The target is the Sphingobium chromosomal replication initiator DnaA C-terminal domain-containing protein.

Target sequence: MTIFTLDRAAQATGIPIADLRGPSRTRHVCWTRFAIMEAMRARGMSTPAIGRLFHRDHTTIVSGLRQAEKLRGNPAFENIRSAIG

Starting nanobody, numbered sequentially along the chain: QVQLQESGGGLVQAGGSLRLSCAASGNTSSIFLNGWYRQAPGKERELVASILRGGGTNYADSVKGRFTISRDNAKNTVYLQMNSLKPEDTAVYYCAADTLGSSYPGGDGDLAFQYWGQGTQVTVSS

Backbone model:
Amino acid sequence: MTIFTLDRAAQATGIPIADLRGPSRTRHVCWTRFAIMEAMRARGMSTPAIGRLFHRDHTTIVSGLRQAEKLRGNPAFENIRSAIG
Amino acid sequence: QVQLQESGGGLVQAGGSLRLSCAASGNTSSIFLNGWYRQAPGKERELVASILRGGGTNYADSVKGRFTISRDNAKNTVYLQMNSLKPEDTAVYYCAADTLGSSYPGGDGDLAFQYWGQGTQVTVSS
């Protein structure tokens, strides 16, 4: 069974964990957070569990999942999703 | 309140195929994530495949390339197509569903699905 971690996702996308957890609002960092949240949710993690990994409230994770859903199909977002695997 | 009903389990020879169905009823528009889990005797329940409302899928490494999850939104039904079955795939298979805004907790590393079917047995003979 392959274990999906925030460290693995950071390495795959080239965004350090500190930046994923940090306050950056640049599009690429935000979209990378959304893509990782989506990947974790698809693997069965609850929004509170994802929130603990990102050091964010679970309602922020719910918002991030909504953003990921809106961004599906966008080429730049799909490239990030593909890098995560 | 969502109700899930699995069907399609049974006995099959190694190398064979089965298609499991999970029909959902009730407040089906609230479903954000569907999953198929399995549990073999003496083992922990494991996620086999999942599909998000937006279409993204995920598969356990042990089934990747052999199993396909899909969804028919008109029928509120999720399918698990299982090809190239192995004796190791023998388990009770459970359909699960969860909502986007669920506050339903899991534990650490948890699998927080609020709704579960009752399970269907899949047995793969050698």

All structures and binding changes described here are computational predictions, not observations.

In step 1, the binder is altered by S50E, and its predicted grip on the target is greatly loosened. In the starting design, S50 in CDR2 hydrogen bonds to the backbone of target A42, whereas the variant cannot be placed on the target with confidence. Glutamate is longer and has no hydroxyl to donate a hydrogen bond, so it probably fits poorly this close to the backbone. The starting design remains the incumbent.

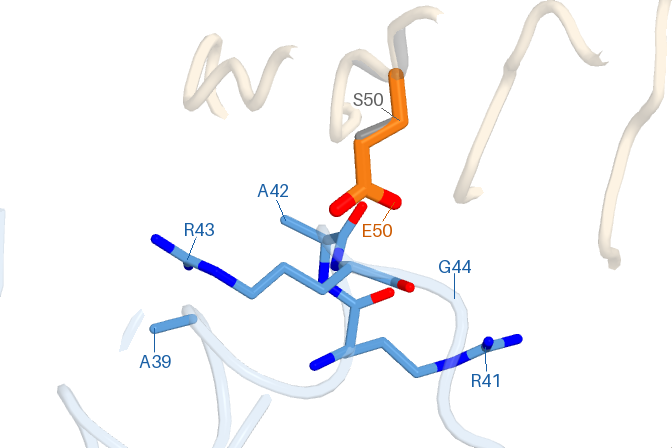
S50E laid onto the earlier pose, with the old side chain gray, the new one orange, and target A39 and R41 to G44 blue. These views use one predicted model apiece and draw its polar contacts as dashes; the text counts only contacts that most of the models share.

In step 2, the L33M variant is predicted to be a far worse binder than the incumbent. L33 in CDR1 rests against target R41, and with methionine no reliable binding mode emerges. Both residues are hydrophobic, which suggests that shape matters here and that a longer, more flexible chain is unsuitable.

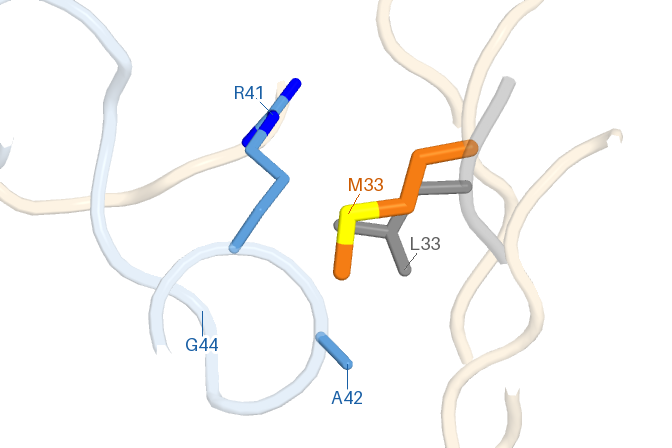
L33M beside target R41, A42 and G44.

With F32L, R53E and Y104R included in step 3, the binder is expected to fall far short of the incumbent. Beforehand, binder F32 lies against target L65, R53 forms a salt bridge with target E69, and Y104 grazes target S46. The variant's position is uncertain. Putting an acid opposite E69 is a plausible cause, but the three mutations cannot be separated.

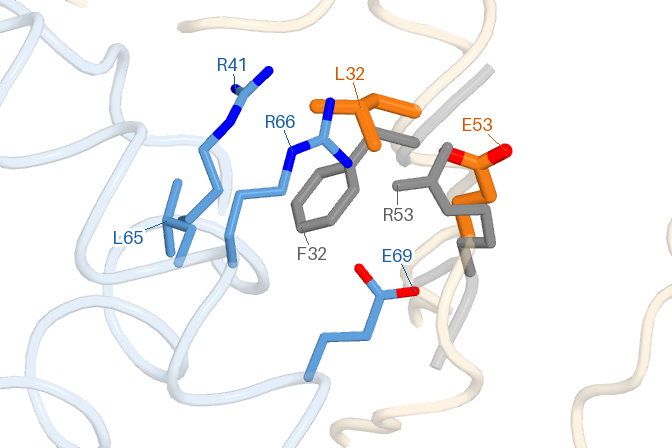
F32L and R53E with target R41, L65, R66 and E69.

Swap in L33F, D98F and L111S for step 4, and the modelled binder ends up much weaker, with no dependable pose. Binder L33 and D98 both touch target R41 in the incumbent, D98 also through a salt bridge, while L111 has no stable partner. Two new rings may crowd the arginine while depriving it of its countercharge.

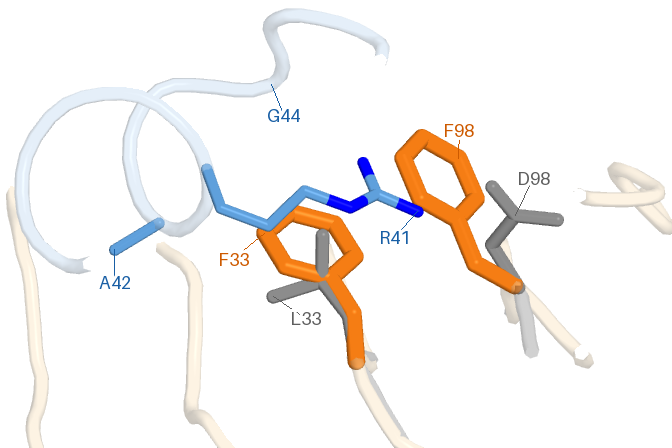
D98F and L33F overlaid on the earlier pose, near target R41, A42 and G44.

The computed read on step 5, with D98A, D108S and F113V, is probably a large loss in affinity. These CDR3 mutations remove the acids that pair with target R41 and R52, along with a ring that brushes target G44. The variant finds no convincing position, perhaps because it gives up two salt bridges at once.

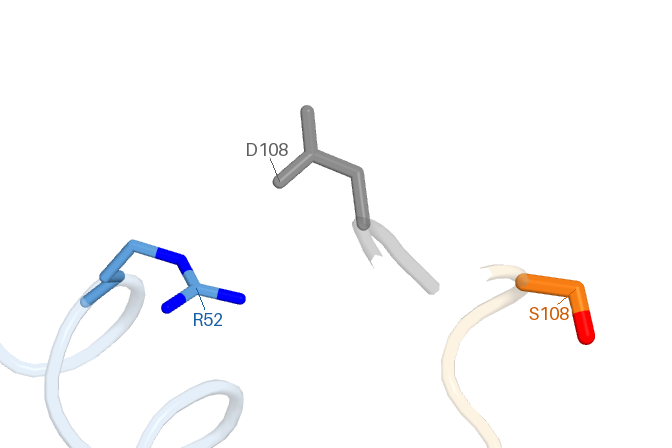
D108S superposed on the earlier pose, with target R52.

The step 6 variant, carrying L100S, G106D and F113K, is annotated as sharply lowering predicted affinity. Binder L100 nestles against target V62, L65 and R66, whereas G106 has no lasting contact and F113 only skims target G44. The new contacts cannot be trusted. Losing the leucine's nonpolar surface is a likely cause, although either added charge could contribute.

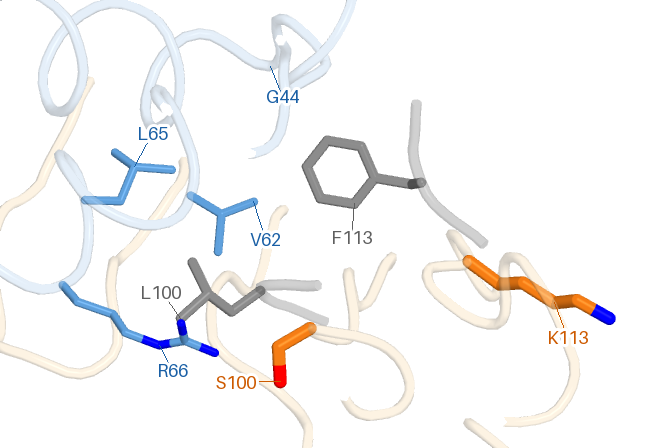
L100S and F113K laid onto the earlier pose, with target G44, V62, L65 and R66.

Step 7 alters the binder by N58D, which greatly loosens its predicted hold. Binder N58 sits against target A42 and R43, but the aspartate variant has no well-defined placement. The two side chains are almost the same size, so the negative charge or the loss of the amide's hydrogen bond donor is presumably responsible. A nearby arginine does not guarantee that an acid is welcome.

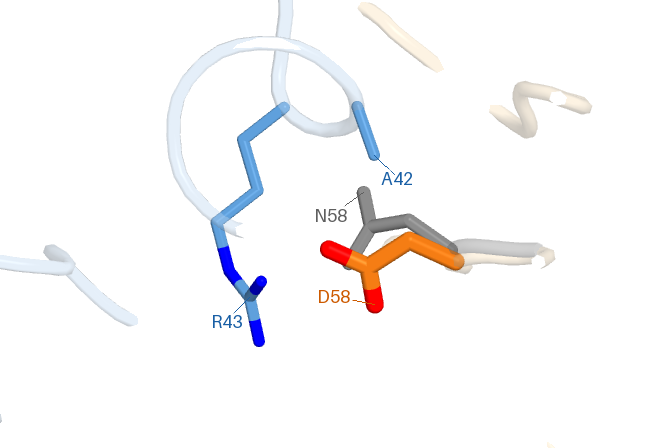
N58D overlaid on the earlier pose, next to target A42 and R43.

In step 8, the variant with F32W, L52Q and A112L is modelled as a far worse binder than the incumbent. Originally, binder F32 meets target L65, L52 covers target E38 and A42, and A112 touches target S46. Two of these side chains grow and the other turns polar, leaving the pose unresolved. Crowding and lost hydrophobic contact are both possible.

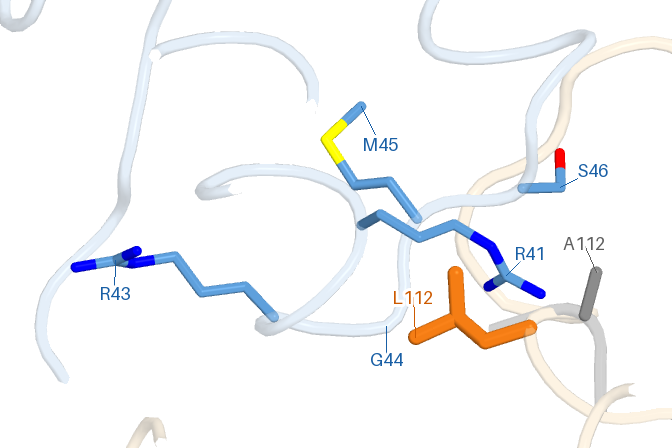
A112L superposed on the earlier pose, among target R41 and R43 to S46.

With A112P included in step 9, the binder is predicted to track the incumbent closely. The alanine's contact with target S46 gives way to a hydrogen bond from the proline's backbone to target R41. The trade appears even, suggesting that this CDR3 position accepts more than one compact residue. The mutation is not kept.

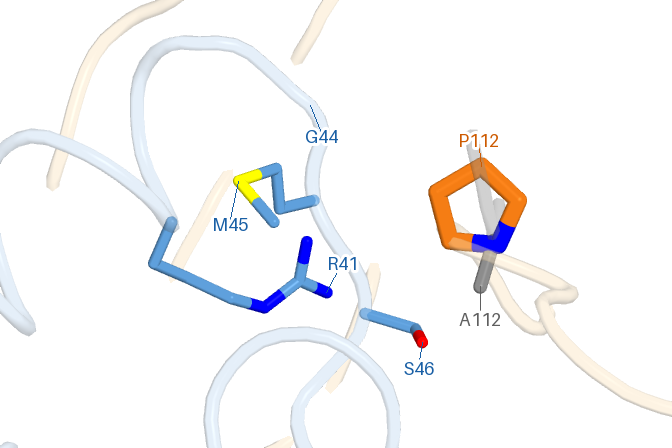
A112P with target R41, G44, M45 and S46.

Swap in S50D, G56T and G101F for step 10, and predicted binding ends up much weaker, with no credible docking. S50D removes the hydroxyl that bonds to target A42. The two glycines make only glancing contact, G56 with target R72 and R81 and G101 with target V62. The result echoes S50E, although adding side chains at the glycines could also hurt.

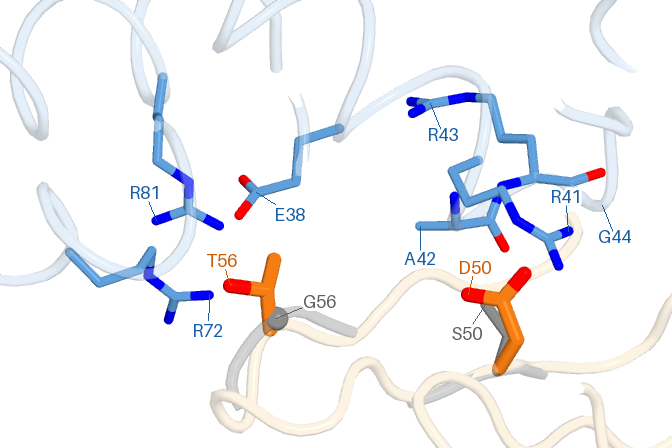
S50D and G56T laid onto the earlier pose, with target residues including A42, R72 and R81.

For R53G in step 11, the modelled verdict is probably a large loss in affinity. Glycine cannot make the arginine's salt bridge to target E69, and the variant has no clear position on the target. This lone mutation suggests that the charge pair matters, though extra flexibility in CDR2 may play a part.

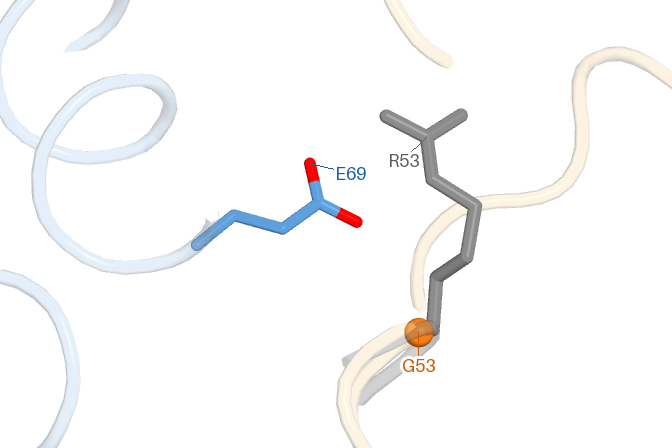
R53G overlaid on the earlier pose, opposite target E69.

In step 12, L100N is classed by the prediction as strongly affinity-lowering. Leucine covers target V62, L65 and R66, while the asparagine variant cannot be docked reliably. As with L100S, a polar side chain seems a poor match for this largely nonpolar patch of helix.

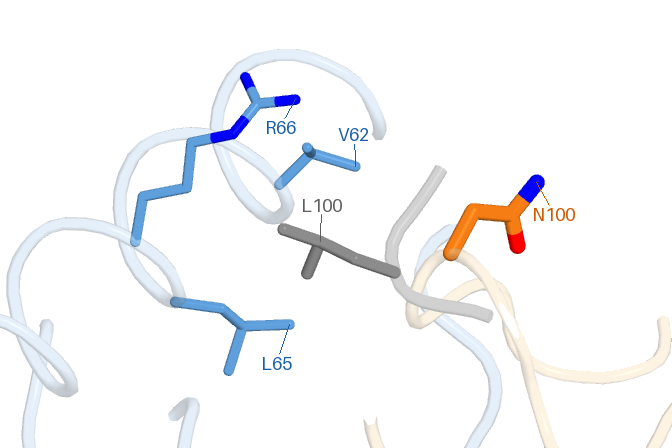
L100N superposed on the earlier pose, facing target V62, L65 and R66.

In step 13, the binder is altered by L52F, D108G and F113I, and its computed grip is much looser. Binder L52 had fitted against target E38 and A42, D108 had paired with target R52, and F113 had just reached target G44. With no trustworthy pose for the variant, the effects of a bulkier residue, a lost charge and a reshaped CDR3 cannot be told apart.

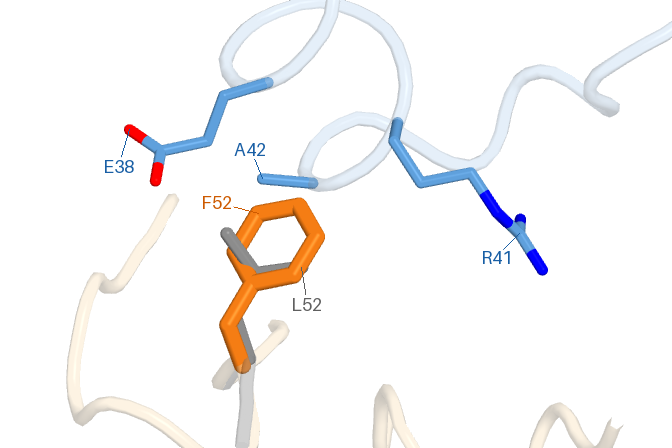
L52F laid onto the earlier pose, beside target E38, R41 and A42.

In step 14, the L111G variant is predicted to be a better binder than the incumbent, which is still the starting design. L111 has no persistent target contact, but G111 makes a backbone-to-backbone hydrogen bond with target G44. Target R41 also gains contact with binder F32 and a hydrogen bond from the backbone of binder T99, while binder A112 leaves target S46. Dropping an unused side chain may let CDR3 settle more favorably. L111G is carried forward.

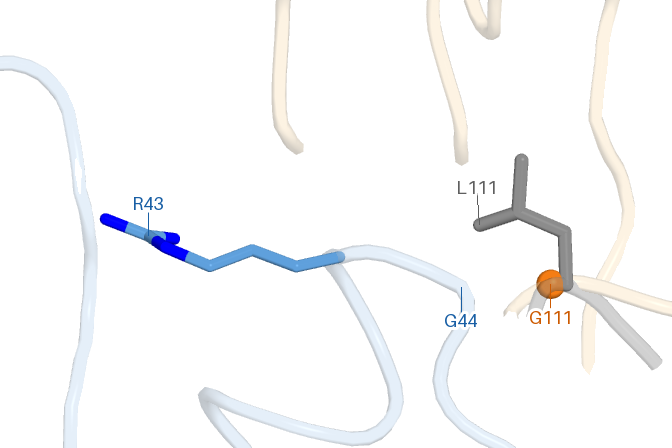
L111G near target R43 and G44.

With G55R added in step 15, the binder is expected to underperform the new incumbent. G55 only brushes target R72, whereas the arginine lies against it and forms a salt bridge with target E78. However, binder F32 loses its contacts with target R41, L65 and E69. The new charge pair apparently does not repay the lost packing, and G55R is dropped.

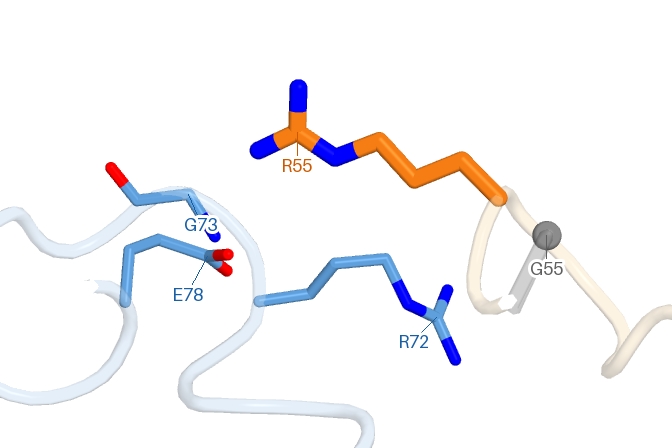
G55R with target R72, G73 and E78.

Swap in L33I for step 16, and the modelled binder ends up much stronger. Leucine touches target R41, while isoleucine reaches both R41 and A42. The salt bridge to target R52 also passes from binder D108 to D110. Isoleucine branches closer to the backbone, which may fill this spot more snugly than leucine or methionine. The incumbent now carries L33I and L111G.

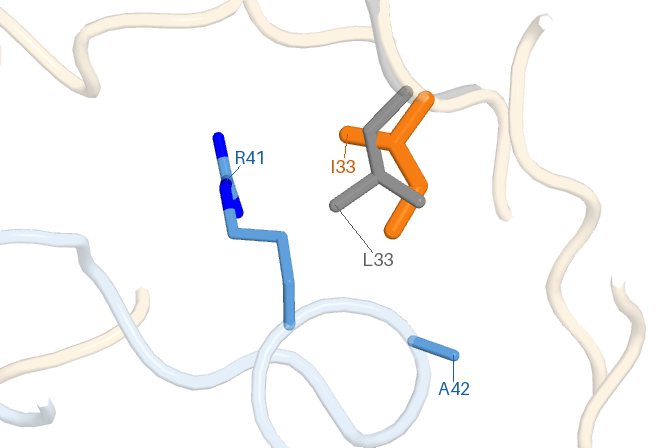
L33I beside target R41 and A42.

The computed read on I33W in step 17 is probably a large loss in affinity. Tryptophan trades isoleucine's packing against target R41 and A42 for hydrogen bonds to their backbones and contact with A42 and G44. Binder L52 also comes to touch R41. These contacts do not explain the loss, though the ring may simply be too bulky. The incumbent keeps I33.

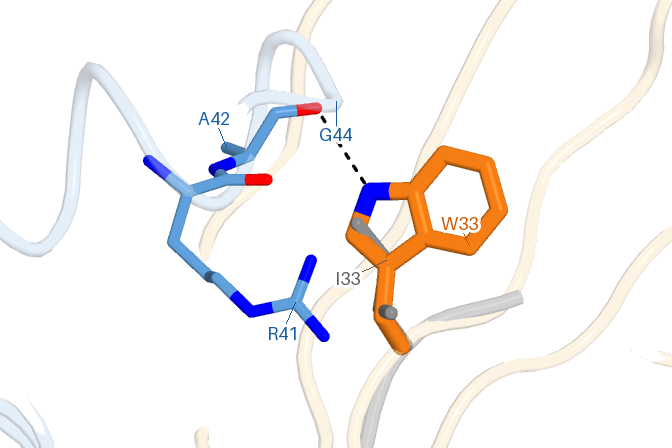
I33W with target R41, A42 and G44.

The step 18 variant, with T99L, S103I and G111A, is annotated as enhancing predicted affinity. L99 loses the threonine's backbone hydrogen bond to target R41 and has no regular partner. I103 grazes target H58, where serine had no consistent contact. G111, by now only lightly touching target G44 and S46, becomes an alanine that skims S46. The contacts do not account for the gain, which may come from the shape of CDR3, and no one mutation can be credited. All three are kept.

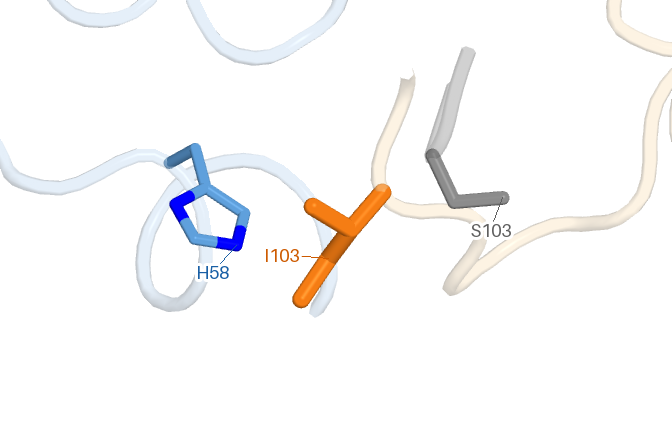
S103I near target H58.

The best design overall carries L33I, T99L, S103I and L111A relative to the start. It is predicted to bind far better than the starting nanobody, and its interface is modelled with confidence.

Final sequence: QVQLQESGGGLVQAGGSLRLSCAASGNTSSIFINGWYRQAPGKERELVASILRGGGTNYADSVKGRFTISRDNAKNTVYLQMNSLKPEDTAVYYCAADLLGSIYPGGDGDAAFQYWGQGTQVTVSS

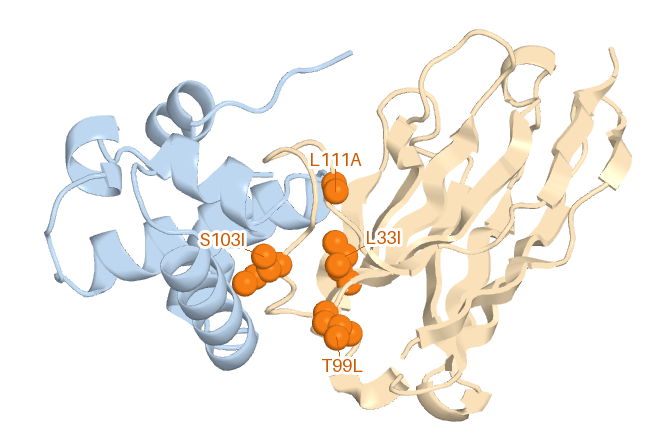
The whole final complex, with the target pale blue, the binder pale orange and the side chains that differ from the start as orange spheres.

The predictions favor a binder that fits closely around target R41 and A42. That means a compact, branched hydrophobic residue at binder position 33, with isoleucine the best of those tried, a small hydrogen bond donor at S50 and a neutral amide at N58. Binder L52 covers target E38 and A42, and D98 supplies the countercharge to R41, though neither is tested alone. On the target helix from V62 to E69, the predictions favor hydrophobic L100 and positively charged R53, with F32 alongside against target L65.

Around this core, the binder's framework residues L47 and D61 meet target R43 and T2, and the backbones of G54, G109 and A112 hydrogen bond to target R72, S46 and R41, respectively. Small residues are favored at binder position 111, and alanine or proline serves at 112. The predictions argue against acids at binder positions 50 and 58, methionine or a large ring at 33, polar residues at 100, removing R53, and an arginine at 55 that gains a salt bridge while F32 loses its packing.